# Designing a nanobody against a Chitinophaga DUF3592 protein

A lysine stands out from one strand of the target, its positive charge met by aspartates on the nanobody's CDR2 loop. Beside it lies a largely nonpolar patch of leucine, alanine and tyrosine. The target is a DUF3592 domain-containing protein from Chitinophaga, possibly just one domain of it, and the binder is a 115-residue nanobody (VHH). Every structure and every shift in binding here is computed, and none has been checked by experiment.

Target sequence: MNNQTANILHRINRSLPYLFFGALICMGIGYWIMQYRLKQHYVLTVGTVLEYNINSRGPGGTVKYAYKVKGKLYYSSNPYPEIHRSGKDSIVGKQFPVAYDTADVDNSRILITTKRFKEFSIPFPDSLLWIEDYETDW

Starting binder: QVQLQESGGGLVQAGGSLRLSCAVSGITVSSNNMYWYRQAPGKQRELVAIILTDGDGLYADSAKGRFTISRDNTKNTVYLQMDNLKPEDTAVYYCNADLGGTNYWGQGTQVTVSS

Modelled complex:
Amino acid sequence: MNNQTANILHRINRSLPYLFFGALICMGIGYWIMQYRLKQHYVLTVGTVLEYNINSRGPGGTVKYAYKVKGKLYYSSNPYPEIHRSGKDSIVGKQFPVAYDTADVDNSRILITTKRFKEFSIPFPDSLLWIEDYETDW
Amino acid sequence: QVQLQESGGGLVQAGGSLRLSCAVSGITVSSNNMYWYRQAPGKQRELVAIILTDGDGLYADSAKGRFTISRDNTKNTVYLQMDNLKPEDTAVYYCNADLGGTNYWGQGTQVTVSS
């Protein structure tokens, strides 16, 4: 390995941690912007829960769901630490509101718990009061 | 009285296909969401597919691209077409309907996929 090659490899190796952390920060900023846009300009549709994948470590799980916009199906997932694992069989196959961004239809959130309805300033529907039996203080 | 009866299970080699049927009485399959679940020995029951009242099929990740849910309204029957079967698809498959919080289940049909 000549001196030029060794110097290039050393410089690449020294900068790798900074490039990795920079990429994480950009992804976090992008995620926050998407959440902000969604909460400002959303439309509601109906979504169906397909899976609740319980976290192997930590509370709750991940909700996988499907929804329709203008006749086309979309699939997405949201983390739900505040749904106790005992709620899995109760929420799978059930329908809930989905908020989506008309400018980016893949940017969506399913609204299941009182916490999530409150985040969108939407009154919690009486038909979903049974969810409170499974909602934790997370 | 609502009754669900599954059929069409059996033994098949990996890569093969099966078509499950769920004959339904007491309710109309076109007026209710209809479900297929499965349960392998020692595992929790899991959702496989849903057919909505509008006729759209929804699928769990394990089923997407390989399984197709459908119905025949004149026979009041729901189907699950299973293609490219894998040994991990081995389970008892159940037809299900949920009417206002009341769940109706068939007795199940065994699907066994050999390698």
């Amino acid at each position: 390995m000549n001196n030029q090659t060794a110097n290039i490899l050393h410089r690449i190796n020294r900068s790798l941690p900074y490039l990795f952390f920079g990429a994480l920060i950009c992804m976090g900023i992008g995620y926050w912007i998407m959440q902000y846009r969604l909460k400002q300009h959303y439309v509601l549709t109906v979504g169906t829960v397909l899976e609740y994948n319980i976290n192997s470590r930590g509370p709750g799980g991940t909700v996988k769901y499907a929804y329709k916009v203008k006749g086309k199906l979309y699939y997405s997932s949201n983390p739900y630490p505040e749904i106790h694992r005992s709620g899995k069989d109760s929420i799978v196959g059930k329908q809930f509101p989905v908020a989506y961004d008309t400018a980016d239809v893949d940017n969506s959130r399913i609204l299941i718990t009182t916490k999530r309805f409150k985040e969108f300033s939407i009154p919690f529907p009486d038909s979903l009061l049974w969810i409170e039996d499974y909602e934790t203080d997370w | 009285q609502v009754q669900l009866q599954e059929s069409g299970g059996g033994l098949v080699q990996a890569g093969g296909s099966l078509r499950l049927s769920c004959a339904v009485s007491g309710i109309t399959v076109s007026s209710n969401n209809m479900y297929w679940y499965r349960q392998a020995p020692g595992k929790q029951r899991e959702l496989v597919a849903i057919i909505l009242t509008d006729g759209d099929g929804l699928y769990a990740d394990s089923a997407k691209g390989r399984f197709t849910i459908s119905r025949d309204n004149t026979k009041n029957t729901v189907y699950l077409q299973m293609d490219n079967l894998k040994p991990e698809d081995t389970a008892v498959y159940y037809c299900n309907a949920d009417l206002g919080g009341t769940n109706y289940w068939g007795q199940g049909t065994q699907v066994t996929v050999s390698s």

Numbering runs sequentially along each chain, with no antibody scheme. The lysine is target Lys68, which forms salt bridges with binder Asp54 and Asp56. Binder Leu58 rests against target Thr48, Leu50, Ala66 and Leu73, while binder Tyr35 hydrogen-bonds to the backbone of target Gly93. Binder Asp61 and Asp98 pair with target Lys64 and Lys94, respectively.

## Step 1: Leu52Trp/Leu58Pro/Tyr59Phe

The predicted effect of Leu52Trp/Leu58Pro/Tyr59Phe on binding, judged against the starting design, is an improvement. In CDR2, Leu52 only grazes target Gln95, whereas the broad ring of Trp52 lies against target Lys68 and Leu73. Pro58 keeps target Leu50 and Ala66 and trades Thr48 and Leu73 for Tyr75. Phe59 makes a backbone hydrogen bond to that tyrosine, which Tyr59 merely brushes, and binder Ala60 leaves target Glu51.

Better coverage of the nonpolar patch is a plausible cause, though no single swap can take the credit. All three are carried forward.

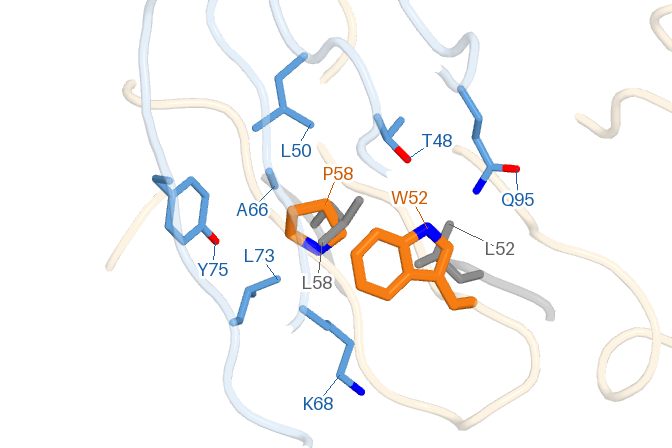
Leu58Pro and Leu52Trp, with old side chains in gray, new ones in orange, and target residues including Leu50, Lys68, Leu73 and Tyr75 in blue. In every panel, a dashed line is a polar contact in that particular model; some don't hold up in repeat predictions, and the text doesn't count them.

## Step 2: Asn33Gln

Asn33Gln, placed in the best design so far, shifts predicted binding sharply for the worse. In CDR1, Asn33 hardly reaches target Gln95, while glutamine, longer by a methylene, hydrogen-bonds to it. That apparent gain does not explain the result. The design keeps Asn33.

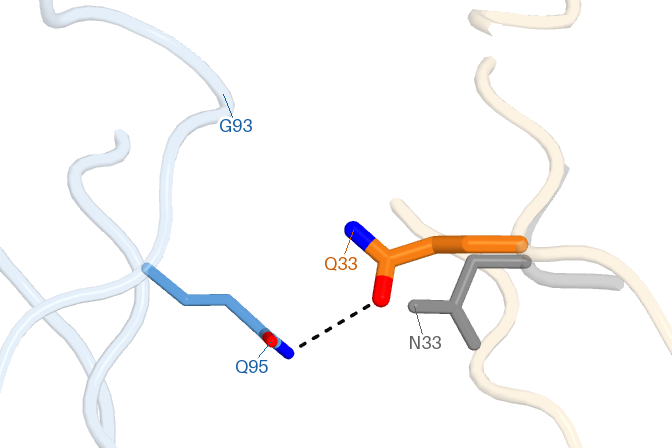
Asn33Gln beside target Gly93 and Gln95.

## Step 3: Trp52Phe/Asp54Leu/Asp56Ser

In the Trp52Phe/Asp54Leu/Asp56Ser variant, the modelled bond with the target is far weaker than in the best design so far. These CDR2 swaps shrink the ring lying against target Lys68 and Leu73 and remove the carboxylates paired with Lys68. The variant cannot be placed reliably, so its contacts are unknown. Leaving the lysine without a countercharge is a likely cost, and the swaps are dropped.

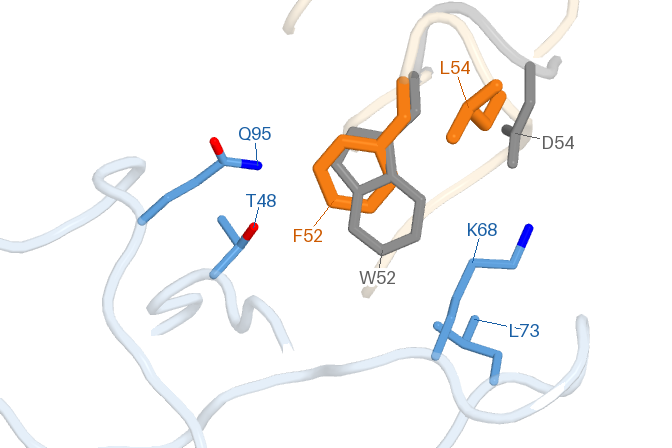
Trp52Phe and Asp54Leu, laid onto the earlier design's pose, with target Thr48, Lys68, Leu73 and Gln95.

## Step 4: Gly57Ala/Pro58Leu/Phe59Tyr

With Gly57Ala/Pro58Leu/Phe59Tyr, the binder is predicted to hold the target much less firmly. Positions 58 and 59 revert to their starting residues, and Gly57, at the edge of target Leu73, gains a methyl group. No dependable pose shows what becomes of the contacts with target Leu50, Ala66 and Tyr75. CDR2 may lose a shape that fits this patch, but the alanine and the reversions cannot be judged separately. None is kept.

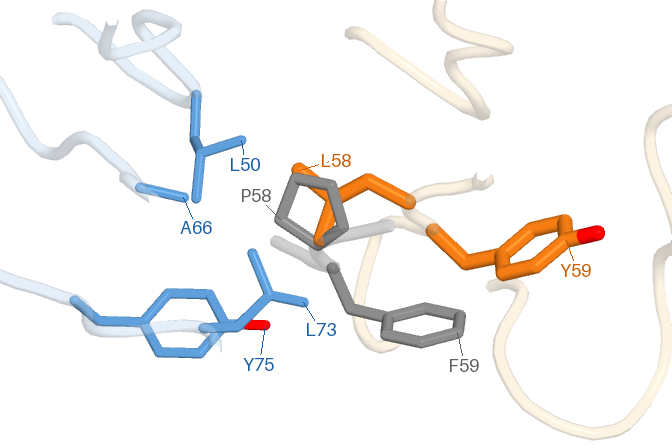
Pro58Leu and Phe59Tyr with target Leu50, Ala66, Leu73 and Tyr75.

## Step 5: Tyr35Ile

The computed effect of Tyr35Ile on binding, judged against the best design so far, is an improvement. This CDR1 position gives up its hydrogen bond to the backbone of target Gly93, though isoleucine still sits against that residue. Elsewhere, binder Tyr37 gains a hydrogen bond to the backbone of target Val92 and binder Trp52 gains one to target Thr48, while binder Asp61 loses its backbone bond to target Glu51.

A smaller side chain may let its neighbours settle closer to the target. Ile35 is carried forward.

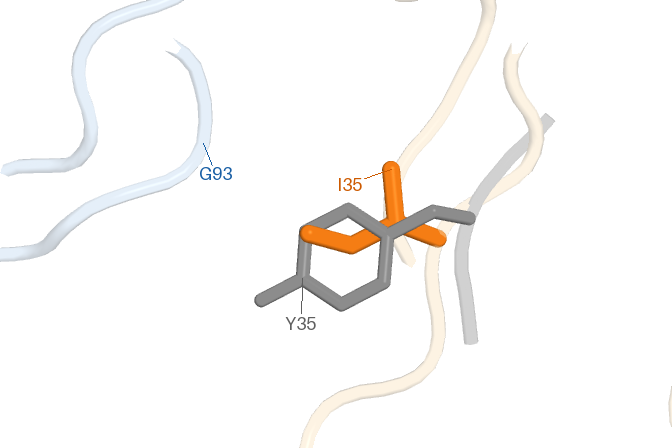
Tyr35Ile next to target Gly93.

## Step 6: Ile50Ser/Asp54Asn/Asp56Arg

Introducing Ile50Ser/Asp54Asn/Asp56Arg into the best design so far gives a large unfavorable shift in predicted binding. Beforehand, binder Ile50 leans on target Thr48, and the aspartates pair with target Lys68. The variant's position on the target is uncertain. Asparagine removes a negative charge and arginine reverses another, so repulsion from Lys68 is a reasonable suspicion, along with lost nonpolar bulk at binder position 50. The swaps are discarded.

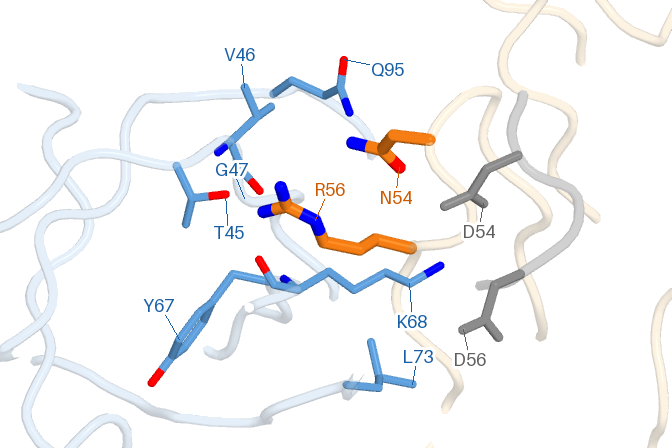
Asp56Arg and Asp54Asn, laid onto the earlier design's pose, near target residues including Tyr67, Lys68 and Leu73.

## Step 7: Ile50Leu

In the Ile50Leu variant, binding is predicted to be about as strong as in the best design so far. Either isomer at this CDR2 position rests against target Thr48, which suggests that the contact is indifferent to where the side chain branches. The binder retains Ile50.

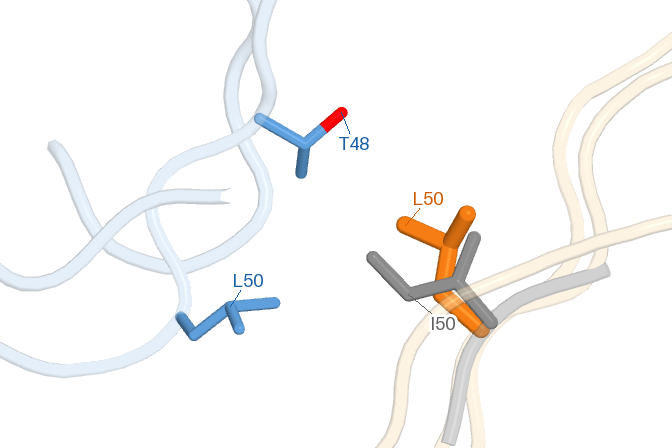
Binder swap Ile50Leu facing target Thr48 and Leu50.

## Step 8: Asn33Gln alongside Ile35

With Asn33Gln, the binder is now expected to hold the target more firmly. In the best design so far, Asn33 already hydrogen-bonds to target Gln95. Gln33 keeps that bond, lies against Gln95, and extends its hydrogen bonding to target Thr48 and the backbone of Gly93.

The same swap fares badly in step 2, and the only sequence difference is Tyr35Ile. Perhaps removing the tyrosine, itself a partner of target Gly93, frees room for the longer amide. Gln33 is carried forward.

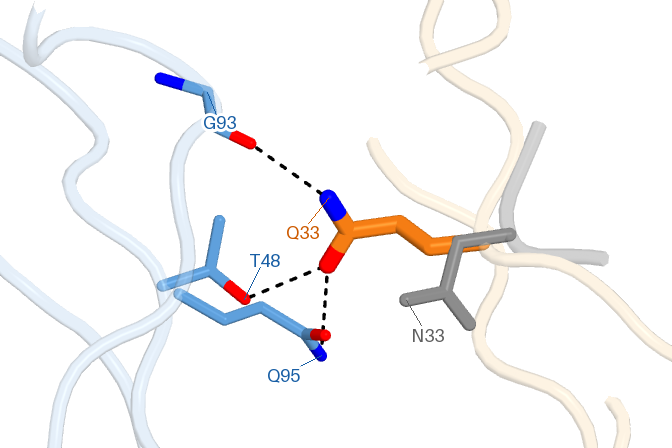
Asn33Gln among target Thr48, Gly93 and Gln95.

## Step 9: Gly57Val

The effect of Gly57Val on modelled binding, relative to the best design so far, is a large reduction. Like glycine, valine only skims target Leu73, and the changes appear elsewhere. Binder Leu47, Asp54 and Pro58 lose their packing against target Leu50, Lys68 and Ala66, respectively. Binder Arg45 picks up target Asp89, and binder Trp52 settles against target Thr48.

Glycine permits backbone angles that a branched residue resists, so valine may reshape CDR2 and shift the whole binder. Gly57 stays.

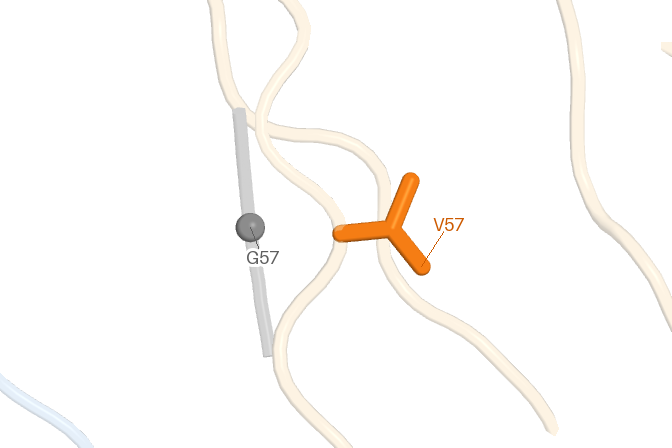
Gly57Val, with no target residue close enough to be drawn.

## Step 10: Pro58Thr

Pro58Thr, placed in the best design so far, moves predicted binding strongly in the unfavorable direction. At this stage Pro58 nestles among target Leu50, Ala66, Leu73 and Tyr75, while the threonine variant yields no trustworthy pose. Threonine brings a hydroxyl to a nonpolar patch and releases proline's backbone constraint, and either could be responsible. Pro58 is retained.

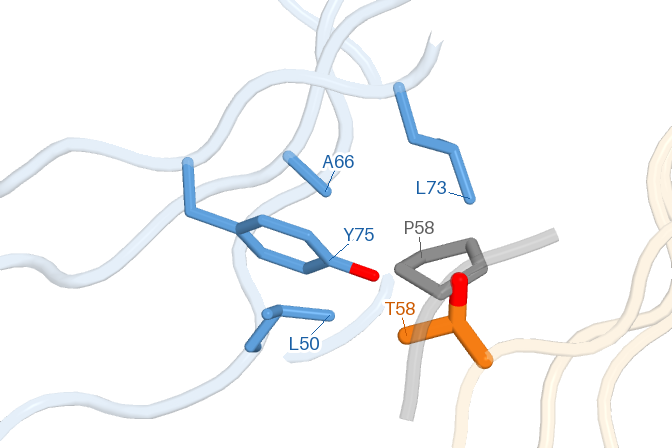
Pro58Thr with target Leu50, Ala66, Leu73 and Tyr75.

## Step 11: Gly57Ser/Asp98Asn/Asn103Asp

In the Gly57Ser/Asp98Asn/Asn103Asp variant, the computed bond with the target is much weaker than in the best design so far. The salt bridge to target Lys94 moves within CDR3: Asn98 nearly loses touch with the lysine, and Asp103 takes over the pairing. Ser57 has no stable target contact. Binder Asp54 stops packing against target Lys68, and binder Asp61 regains a backbone hydrogen bond to target Glu51, with their negative charges now close.

The relocated bridge may be a poor substitute, or losing Gly57 may be enough to explain the drop. All three swaps are set aside.

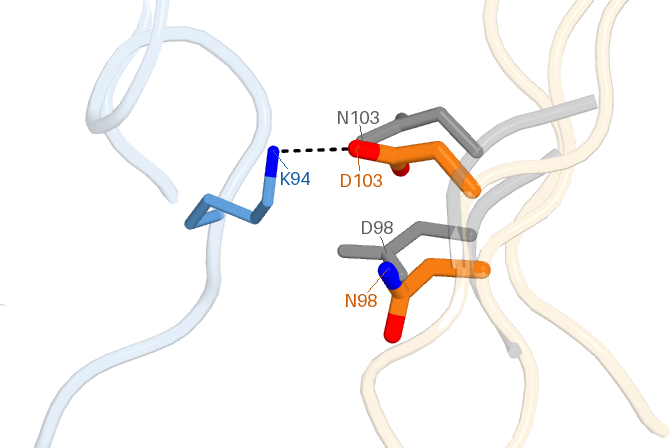
Asp98Asn and Asn103Asp around target Lys94.

## Step 12: Ile50Thr/Trp52Tyr/Pro58Asn

With Ile50Thr/Trp52Tyr/Pro58Asn, the binder's predicted hold on the target is far looser. In the best design so far, these CDR2 residues together cover target Thr48, Leu50, Ala66, Tyr67, Lys68, Leu73 and Tyr75, with Trp52 also hydrogen-bonding to Thr48. No reliable arrangement emerges for the variant. Its smaller or more polar side chains probably suit this surface poorly, and they are not kept.

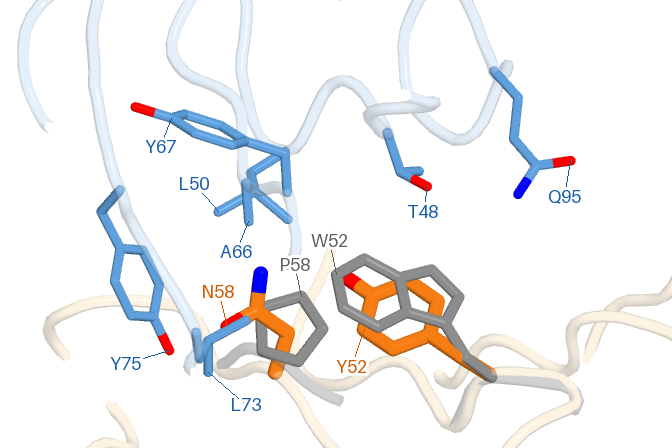
Trp52Tyr and Pro58Asn, laid onto the earlier design's pose, with target residues including Thr48, Ala66, Leu73 and Tyr75.

## Step 13: Leu99Ile

The predicted effect of Leu99Ile on binding, judged against the best design so far, is essentially neutral. Neither side chain at this CDR3 position makes lasting contact with the target, which fits the lack of change. Leu99 remains.

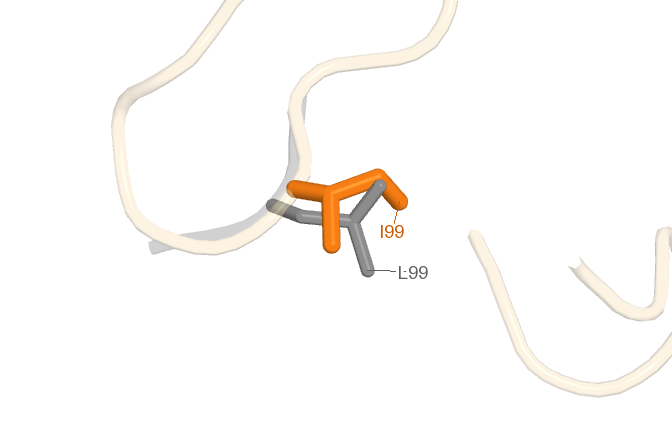
Leu99Ile, with no target residue near enough to appear.

## Step 14: Asp54Thr

Asp54Thr, introduced into the best design so far, shifts computed binding unfavorably. Asp54 both lies against target Lys68 and forms a salt bridge with it, whereas threonine offers only a hydrogen bond. Binder Asp56 also loses its packing against the lysine. This lone swap suggests that a neutral hydroxyl cannot fully replace the charge, even with another aspartate nearby. Asp54 stays.

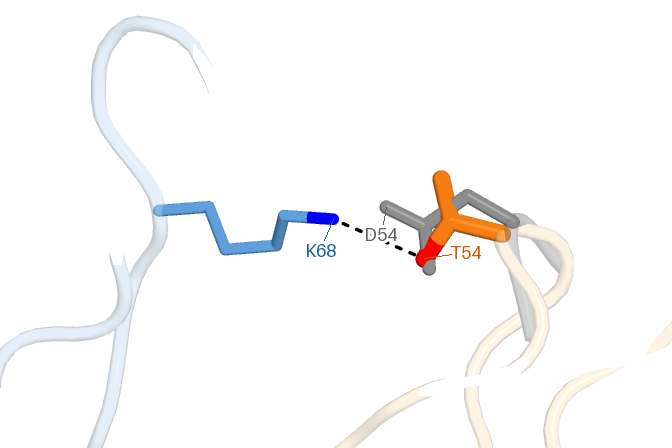
Asp54Thr beside target Lys68.

## Step 15: Gln33Tyr

In the Gln33Tyr variant, binding is expected to be far weaker than in the best design so far. Tyrosine preserves the hydrogen bond to the backbone of target Gly93 and still rests on target Gln95, but the hydrogen bonds to Thr48 and Gln95 disappear. Binder Asp54 also loses its packing against target Lys68. A rigid ring with a single hydroxyl seems unable to serve all the partners of a flexible amide. Gln33 is kept.

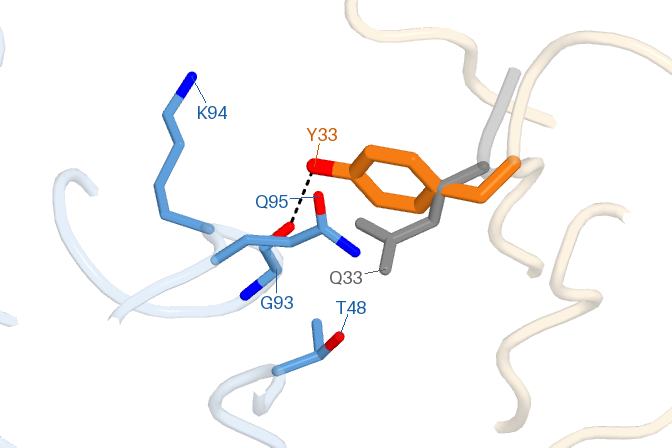
Gln33Tyr with target Thr48, Gly93, Lys94 and Gln95.

## Step 16: Gln33Asn/Asp98Arg/Asn103Glu

With Gln33Asn/Asp98Arg/Asn103Glu, the modelled binder holds the target much less firmly. The shorter Asn33 gives up glutamine's hydrogen bonds and only brushes target Gln95. Arg98 still lies against target Lys94 but puts a positive charge where the salt bridge was, and Glu103, like the asparagine it replaces, scarcely reaches that lysine. Binder Asp61 also comes near the like-charged target Glu51. Lost hydrogen bonds and repulsion probably both contribute, and the swaps are dropped.

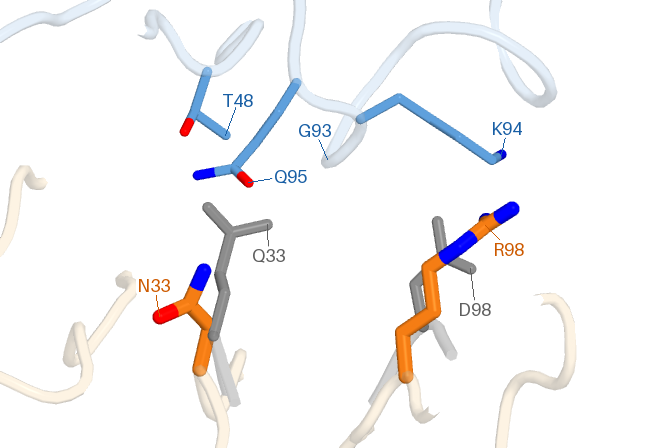
Gln33Asn and Asp98Arg near target Thr48, Gly93, Lys94 and Gln95.

## Step 17: Ile50Leu/Asp56Gly/Pro58Ser

The predicted effect of Ile50Leu/Asp56Gly/Pro58Ser on binding, against the best design so far, is a large reduction. Binder Leu50 maintains isoleucine's contacts with target Thr48 and Leu50. Gly56, however, forfeits the salt bridge to target Lys68, and Ser58 retains only target Tyr75 from proline's patch. Binder Gln33 loses target Gly93 and Gln95, while binder Ala60 and Asp61 meet target Glu51, bringing like charges together.

Since Ile50Leu alone is neutral in step 7, the other swaps are the likelier causes. None is carried forward.

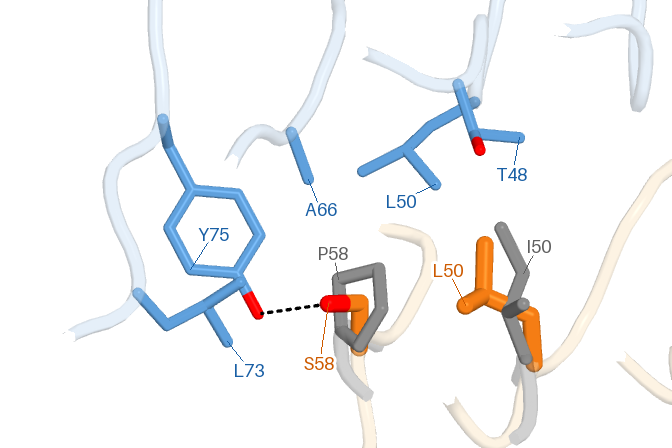
Pro58Ser and Ile50Leu with target Thr48, Leu50, Ala66, Leu73 and Tyr75.

## The resulting design

The best design overall comes from step 8 and carries Asn33Gln/Tyr35Ile/Leu52Trp/Leu58Pro/Tyr59Phe. It is predicted to bind far better than the starting design, and its interface is modelled with confidence.

Final binder: QVQLQESGGGLVQAGGSLRLSCAVSGITVSSNQMIWYRQAPGKQRELVAIIWTDGDGPFADSAKGRFTISRDNTKNTVYLQMDNLKPEDTAVYYCNADLGGTNYWGQGTQVTVSS

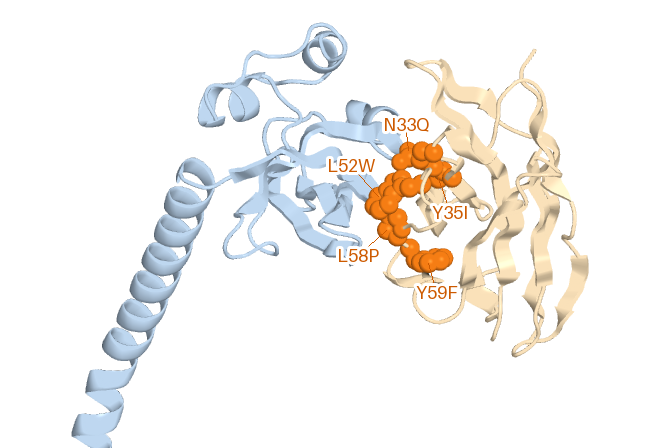
The whole final complex, with the target in pale blue, the binder in pale orange, and side chains that differ from the start as orange spheres.

## What this target wants from a binder

The predictions favor a CDR2 that covers the target's strands with nonpolar side chains. Binder position 50 accepts isoleucine or leucine, Trp52 spans target Thr48, Lys68 and Leu73, and Pro58 fills the patch between target Leu50 and Tyr75, with Phe59 adding a backbone hydrogen bond. Gly57 appears to matter for loop shape: every variant replacing it fares much worse, though only valine is tested alone.

They also favor acidic partners for the target's lysines: binder Asp54 and Asp56 for Lys68, and Asp98 for Lys94. The evidence is most direct for Asp54. In CDR1, the preference is for a compact isoleucine at 35 with glutamine at 33, whose amide reaches target Thr48, Gly93 and Gln95. Binder framework residues Tyr37, Gln44, Leu47, Asp61 and Lys64 complete the modelled interface but are never varied.

The predictions argue against neutralizing or reversing the CDR2 and CDR3 acids, placing polar residues at binder position 58, putting tyrosine at 33, and combining Gln33 with Tyr35. That last pairing shows why a rejected swap can deserve another try once a neighbour changes.